# Reading a Protein Interface One Replacement at a Time

The target is an HNH nuclease domain-containing protein from the fungus Trichophyton, possibly just one domain of it. The binder is a minibinder of 78 residues. Nothing here has been measured in a laboratory: structures and binding effects alike are computed.

Target sequence: MTDKYRVFVATYFRQGITSDKRNRTILKYATYHWAIWIEGKKSTGPGHCFDVKEHPPFSNFPNSGGWKYECRHENLAESHGMLGRMMIGKLPKGVTVQDVDGLLQGIPLPKPNSTPVENCVSWVQAAVRVLQEKSWADDFDIDELMNHVFNESDKWYQENENLQDKPKIANYTNLPL

Starting design: MDELRELYLEYQEKRFSKSIDEDEFKEIFKKMARRFSEEEIFLIARELDWEYLYEKDDDGSSPLDRVEFKLLYKDILK

The starting design has four helices. Helix 2 sits near target Arg22, where binder Glu22 forms a salt bridge. On helix 3, binder Trp50 packs against target Lys53, His55 and Pro56. The loop from Asp59 to Asp65 runs along target strands and loops, making many hydrogen bonds. Helix 4 lays Leu71 and Leu72 against target Ile26 and places Glu68 in a salt bridge with target Arg14.

Each variant below is compared with the baseline, the best design so far. Try to guess each outcome before reading the answer.

## 1. R15Q/F42N/S62D

Q: What happens when helix 1 takes R15Q, helix 3 takes F42N and the binding loop takes S62D?

A: The variant ranks far worse, so the baseline stays. Before the change, binder Arg15 lightly touches target Gln15 and Gly16, and Phe42 grazes target Glu54. Ser62 matters more, with a backbone hydrogen bond to target Arg14 and packing on Lys53. The variant yields no reliable predicted arrangement, so its new contacts cannot be read, and the loss cannot be assigned to any one replacement.

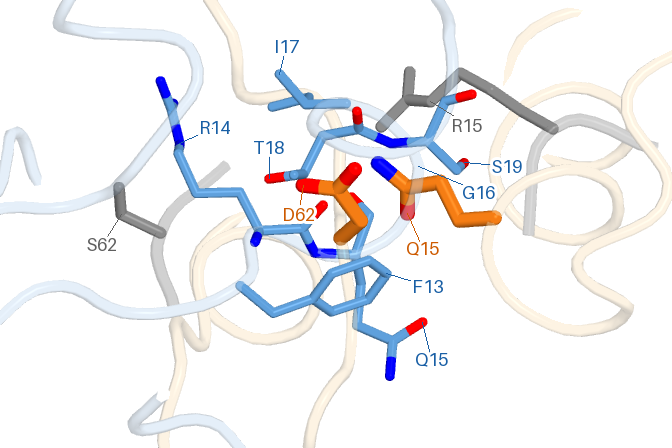
Close-up of R15Q and S62D, with the variant laid onto the earlier design's pose: old side chains gray, new ones orange, and target residues including Arg14, Gln15 and Gly16 blue. Throughout, dashed lines are the polar contacts of just the one model drawn; only those that persist from model to model count as bonds in the text.

## 2. G60N/S61N

Q: How does the binding loop respond when two small neighbors both become asparagine, as G60N/S61N?

A: The variant is predicted to bind better, and both replacements join the baseline. Gly60 offers only a backbone hydrogen bond to target His33. Asn60 gives that up but packs on Tyr12 and hydrogen-bonds to Arg72 and Glu74. Asn61 keeps Ser61's hydrogen bonds to Gln15 and Lys53 and adds packing on Arg14 and Gln15. A likely reason is that the longer polar side chains reach polar target groups, though the two are not tested apart.

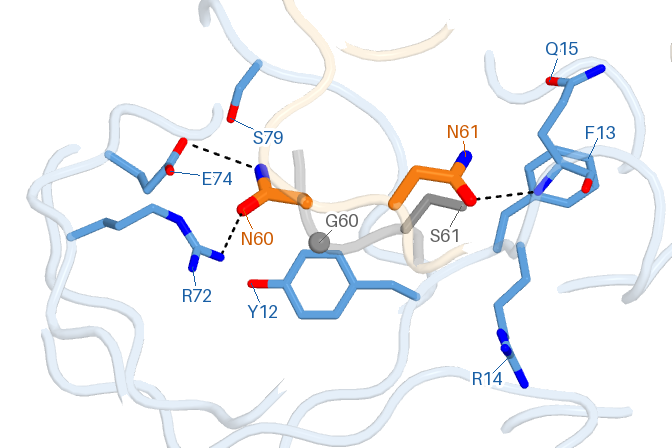
Close-up of G60N and S61N beside target Tyr12, Arg14, Gln15, Arg72 and Glu74.

## 3. S62Q/V67E

Q: What do a longer polar residue in the loop, S62Q, and an acidic one on helix 4, V67E, do together?

A: The modelled interface deteriorates, and the baseline is unchanged. Gln62 keeps Ser62's backbone hydrogen bond to target Arg14 and its packing on Lys53, and its side chain adds hydrogen bonds to His33 and the backbone of Glu54. Those gains do not explain the result. Glu67 still packs on target Val117, as Val67 does, but a charged side chain is probably a poorer partner for that nonpolar residue.

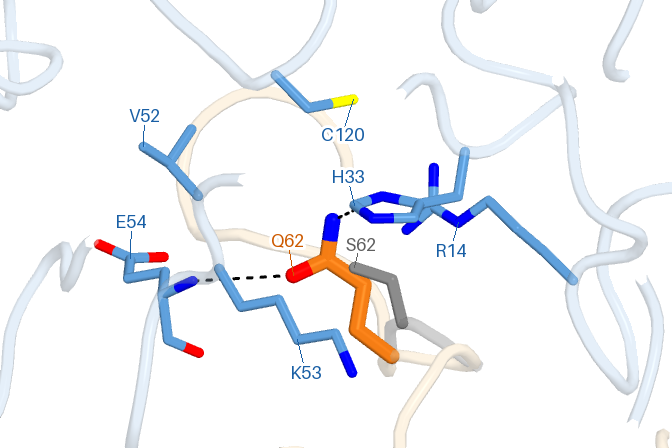
Close-up of S62Q near target Arg14, His33, Lys53 and Glu54.

## 4. K18R/K56N/D59K

Q: What follows from K18R in the loop after helix 1, K56N at helix 3 and D59K at the start of the binding loop?

A: This variant outperforms the baseline in silico, and all three replacements are carried forward. Lys18 hydrogen-bonds to target Asn162; Arg18 instead packs on Phe13 and bonds to the backbone of Glu161. Position 56 has no steady target contact before or after. At position 59 the backbone hydrogen bond to Lys53 survives, while Asp59's closeness to the like-charged Glu74 disappears. Relief of that repulsion may help, but the trio is not separated.

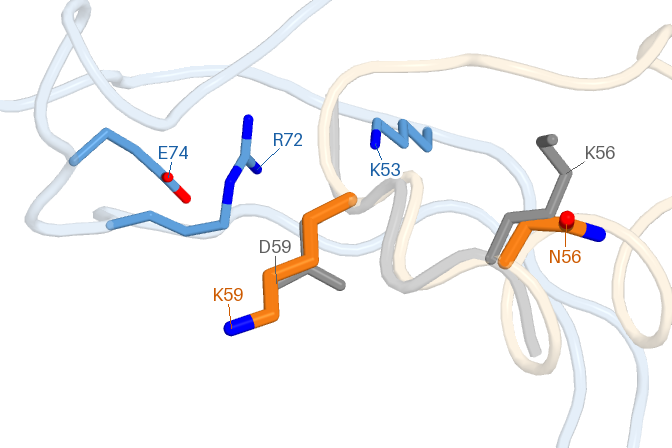
Close-up of D59K and K56N, with target Lys53, Arg72 and Glu74.

## 5. F16W/L71F

Q: Can larger aromatic residues serve on helix 1, through F16W, and on helix 4, through L71F?

A: The variant is predicted to bind far worse, and the baseline stands. Trp16 still packs on target Gln15 and Gly16 but loses the backbone hydrogen bond that Phe16 makes to Gln15. Phe71 packs more fully on Ile26 than Leu71 does, though it no longer grazes Leu27. The missing hydrogen bond may contribute; the contacts do not clearly account for so large a drop.

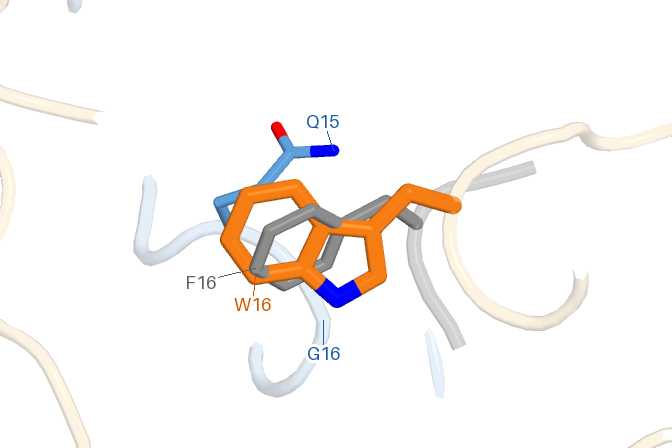
Close-up of F16W against target Gln15 and Gly16.

## 6. K26R/F42Y/L64I

Q: What do three conservative swaps do: K26R on helix 2, F42Y on helix 3 and L64I in the binding loop?

A: The variant ranks about the same, so the baseline is kept. Arg26 gains a salt bridge with target Asp20 and packs on Arg22, though it stays close to that residue's like charge. Tyr42 hydrogen-bonds to Glu54, which Phe42 only grazes. Ile64, however, touches target Ile17 more lightly than Leu64 does. The polar gains and the thinner nonpolar contact may offset each other.

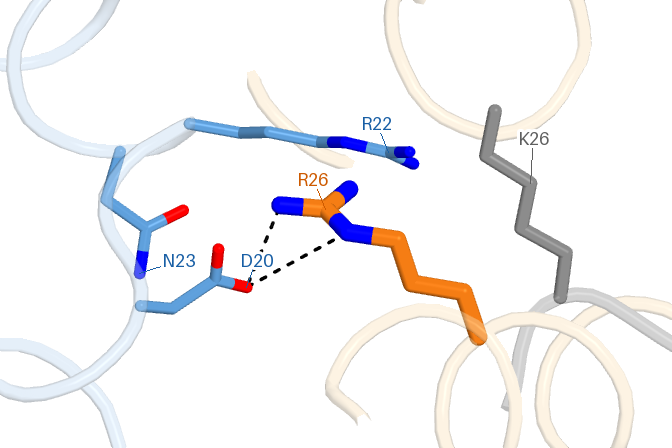
Close-up of K26R near target Asp20, Arg22 and Asn23.

## 7. W50Y/N60Y/D65T

Q: How does the interface take W50Y on helix 3 with N60Y and D65T in the binding loop?

A: The variant underperforms by a wide margin in silico, leaving the baseline in place. Trp50 packs on target Lys53, His55 and Pro56 and hydrogen-bonds to the backbone of Glu54; Tyr50 keeps only Pro56. Tyr60 packs on more residues than Asn60 but loses the hydrogen bond to Arg72. Thr65 retains packing on Glu54 and Trp67 without Asp65's like charge. The smaller ring at position 50 probably covers too little, though the other changes may share the blame.

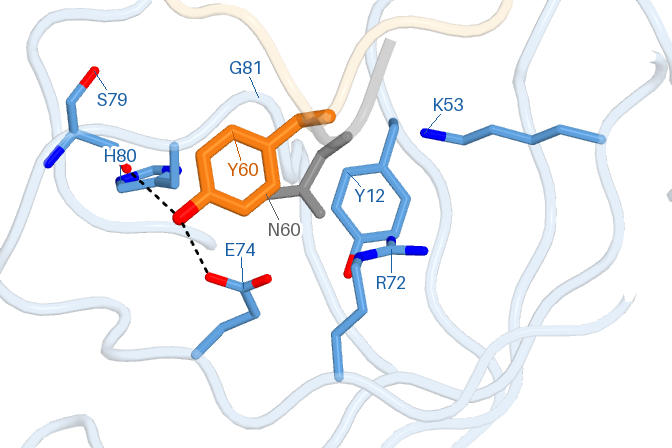
Close-up of N60Y among target Tyr12, Arg72, Glu74, Ser79 and His80.

## 8. F16L/F25W/N61K

Q: What if helix 1 takes F16L, helix 2 takes F25W and the loop takes N61K?

A: Binding is predicted to be greatly impaired, and the baseline does not move. Leu16 merely grazes target Gly16 and loses the backbone hydrogen bond to Gln15. Trp25 packs on Arg22, more than Phe25 manages. Lys61 keeps its backbone hydrogen bond to Lys53 and packing on Gln15, but loses its side-chain hydrogen bond to Gln15 and its packing on Arg14. Placing a positive charge near that arginine is a plausible handicap.

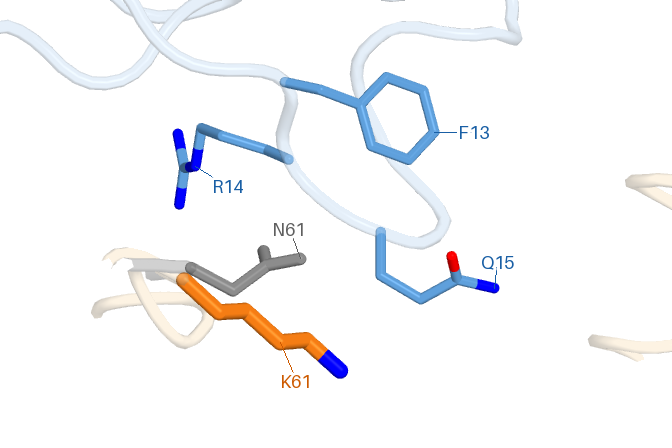
Close-up of N61K beside target Phe13, Arg14 and Gln15.

## 9. R18H/K59E

Q: What happens when two basic loop residues are replaced, as R18H/K59E?

A: The variant ranks worse, and the baseline holds. His18 only grazes target Phe13, Gln15 and Ser19, whereas Arg18 packs on Phe13 and hydrogen-bonds to the backbone of Glu161. Glu59 keeps the backbone hydrogen bond to Lys53 but brings a negative charge close to Glu74. Repulsion there is a reasonable explanation, with the weaker contact at position 18 a possible partner.

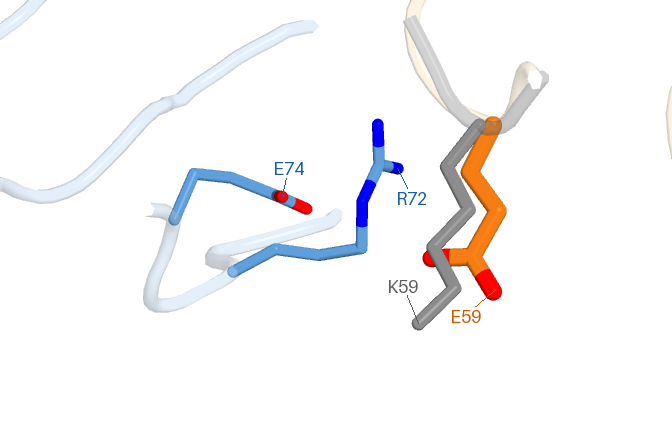
Close-up of K59E near target Arg72 and Glu74.

## 10. F16M/I20H/E22P

Q: What do F16M on helix 1, I20H in the following loop and E22P on helix 2 do as a set?

A: The modelled interface improves, and all three replacements enter the baseline. Met16 preserves the backbone hydrogen bond to target Gln15 and packing on it, though not the contact with Gly16. Position 20 has no steady target contact either way. Pro22 gives up Glu22's salt bridge with Arg22 and only grazes Asp20. Elsewhere, binder Lys26 forms a salt bridge with Asp20 and Asp75 forms one with Arg22. These new charge pairs may compensate, but no single replacement can claim the gain.

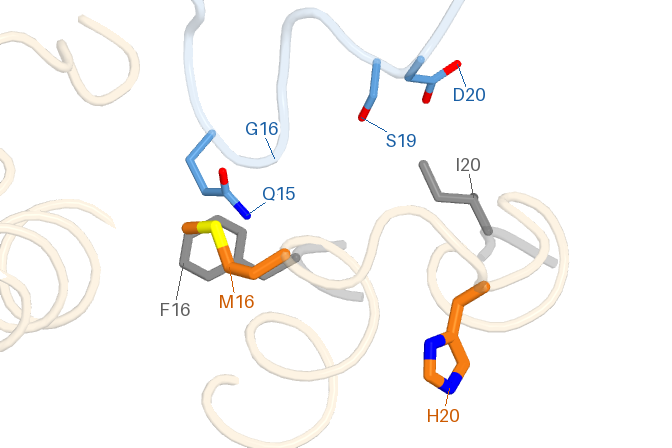
Close-up of F16M and I20H, with target Gln15, Gly16, Ser19 and Asp20.

## 11. F25K/A45S/E68Q

Q: How do F25K on helix 2, A45S on helix 3 and E68Q on helix 4 affect the fit?

A: The variant is predicted to bind worse, so the baseline remains. Lys25 forms a salt bridge with target Asp20, which Phe25 only grazes, but binder Lys26 loses its own bridge to the same residue. Position 45 has no steady contact in either design. Gln68 still packs on Leu27 yet loses Glu68's salt bridge with Arg14. Removing that negative charge likely costs attraction, although the set is not separated.

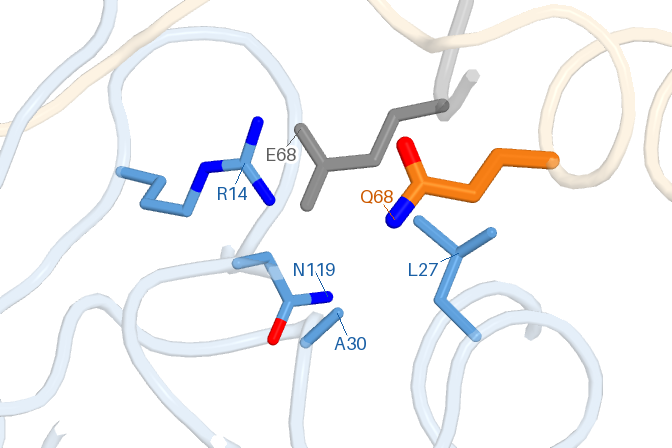
Close-up of E68Q near target Arg14, Leu27 and Asn119.

## 12. M16Q/P22L/D65Q

Q: What becomes of the interface with M16Q on helix 1, P22L on helix 2 and D65Q in the loop?

A: It deteriorates severely in the model, and the baseline is retained. Gln16 packs on target Gln15 but lacks Met16's backbone hydrogen bond to it. Leu22 loses even Pro22's light touch on Asp20. Gln65 escapes the like charge of Glu54 but keeps packing only on Trp67, and neighboring Arg66 loses its backbone hydrogen bond to Glu54. Those lost hydrogen bonds may outweigh the eased repulsion.

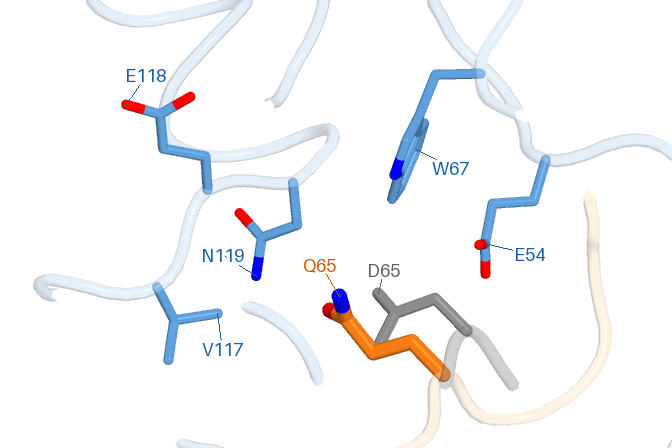
Close-up of D65Q near target Glu54, Trp67 and Val117.

## 13. S62Y/D65Q

Q: What does a large aromatic residue in the loop, S62Y, do alongside D65Q?

A: The variant underperforms in silico, and the baseline stays. Tyr62 keeps Ser62's backbone hydrogen bond to target Arg14 and its packing on His33 and Lys53, adding Tyr12 and Arg14. Gln65 again packs on Trp67 but not Glu54. Meanwhile, binder Asn60 loses its packing on Tyr12 and its hydrogen bond to Arg72. The bulk of Tyr62 may disturb that neighbor, despite its own wider contact.

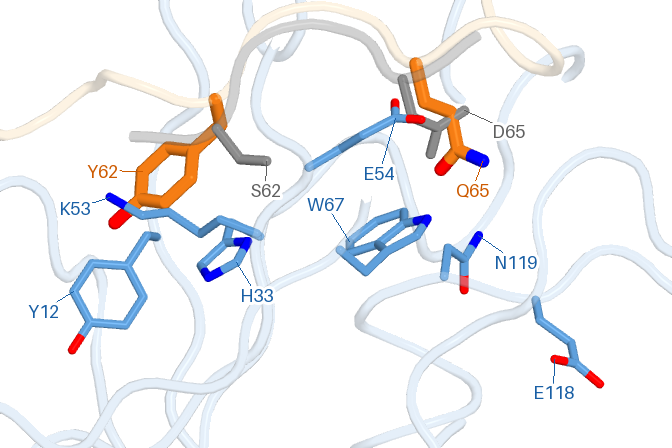
Close-up of S62Y and D65Q, with target Tyr12, His33, Lys53, Glu54 and Trp67.

## 14. K26R/R46F/N60H

Q: What results from K26R on helix 2, R46F on helix 3 and N60H in the loop?

A: The variant ranks far worse, leaving the baseline as it was. Arg26 loses Lys26's salt bridge with target Asp20 and sits near the like charge of Arg22. Phe46 packs on Glu54 and His55 as well as Pro56, where Arg46 packs on Pro56 alone. His60 keeps Tyr12 and a hydrogen bond to Glu74, but loses those to Arg72 and Ser79. Fewer polar links may explain part of the loss; more packing at position 46 does not rescue it.

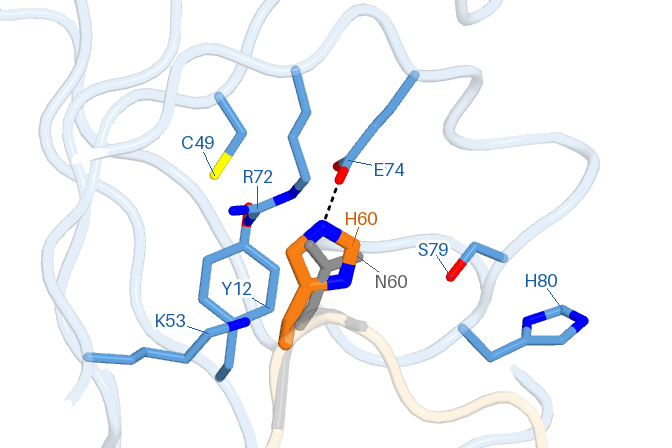
Close-up of N60H near target Tyr12, Arg72, Glu74 and Ser79.

## 15. R18P/N60D/L72H

Q: How do R18P and N60D, in two separate loops, combine with L72H on helix 4?

A: Binding is predicted to be far worse, and the baseline is unchanged. Pro18 loses Arg18's light touch on target Glu161 and Asn162. Asp60 packs on Tyr12 and gains a salt bridge with Arg72, but lies near the like charge of Glu74 and loses the hydrogen bond to Ser79. His72 only grazes Ile26, where Leu72 packs on Asn23, Ile26 and Leu27. A more polar side chain probably suits that largely nonpolar patch less well.

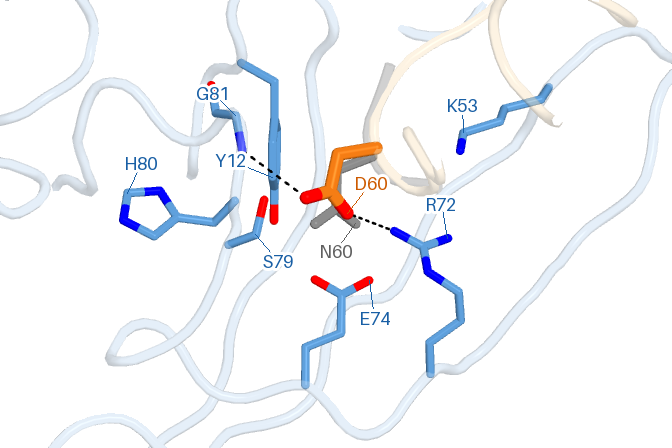
Close-up of N60D near target Tyr12, Arg72, Glu74 and Ser79.

## 16. W50F/L64T/L71Y

Q: What happens with W50F on helix 3, L64T in the binding loop and L71Y on helix 4?

A: The variant is predicted to bind far worse, so the baseline stands. Phe50 still packs on target His55 and Pro56 but loses Lys53 and the hydrogen bond to the backbone of Glu54. Thr64 only grazes Ile17, on which Leu64 packs. Tyr71 packs on Ile26 just as Leu71 does. Phenylalanine is smaller than tryptophan and has no side-chain hydrogen-bonding group, a likely part of the loss.

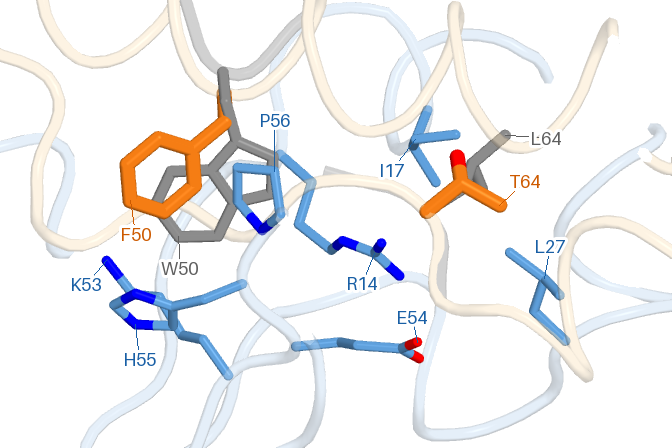
Close-up of W50F and L64T near target Ile17, Lys53, Glu54, His55 and Pro56.

## The best design

The overall best is the variant from trial 10, which carries G60N/S61N, K18R/K56N/D59K and F16M/I20H/E22P. It is predicted to bind far better than the starting design, and its modelled interface is confident.

Final design: MDELRELYLEYQEKRMSRSHDPDEFKEIFKKMARRFSEEEIFLIARELDWEYLYENDDKNNSPLDRVEFKLLYKDILK

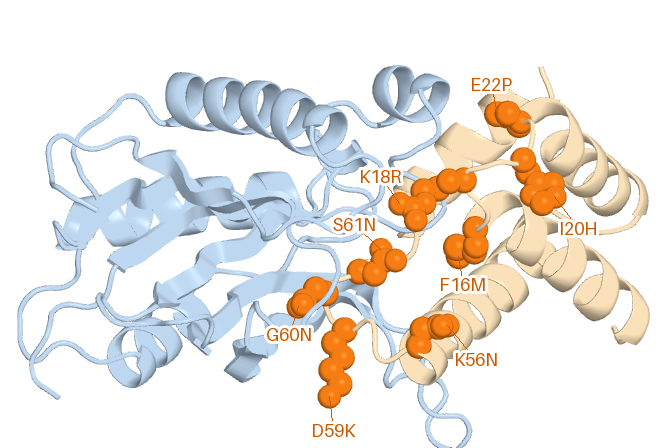
The whole final complex, with the target pale blue, the binder pale orange and the side chains that differ from the start shown as orange spheres.

## What this target wants from a binder

The predictions favor a polar, well-fitted loop. Asparagine at positions 60 and 61 reaches target Tyr12, Arg14, Gln15, Arg72, Glu74 and Ser79. Tyrosine, histidine and aspartate at 60, and lysine at 61, all appear in losing variants. Serine at 62 is favored over aspartate, glutamine and tyrosine, even when the larger residues add contacts. At 59, lysine is favored over acids near target Glu74.

On helix 3, the predictions favor tryptophan at 50, which covers Lys53, His55 and Pro56; tyrosine and phenylalanine both lose part of that contact. Helix 4 favors leucine at 71 and 72 against Ile26, and glutamate at 68 to pair with Arg14. Methionine at 16 is the favored choice there, with its backbone hydrogen bond to Gln15 intact.

Avoid trading these contacts for bulk, or for a charge that faces its own kind. Yet a like charge alone is not a reason to change a residue: Asp65 lies near target Glu54, and variants replacing it with threonine or glutamine rank worse. Most of these lessons come from replacements made together, so they are best held as leanings, not as proven effects of single residues.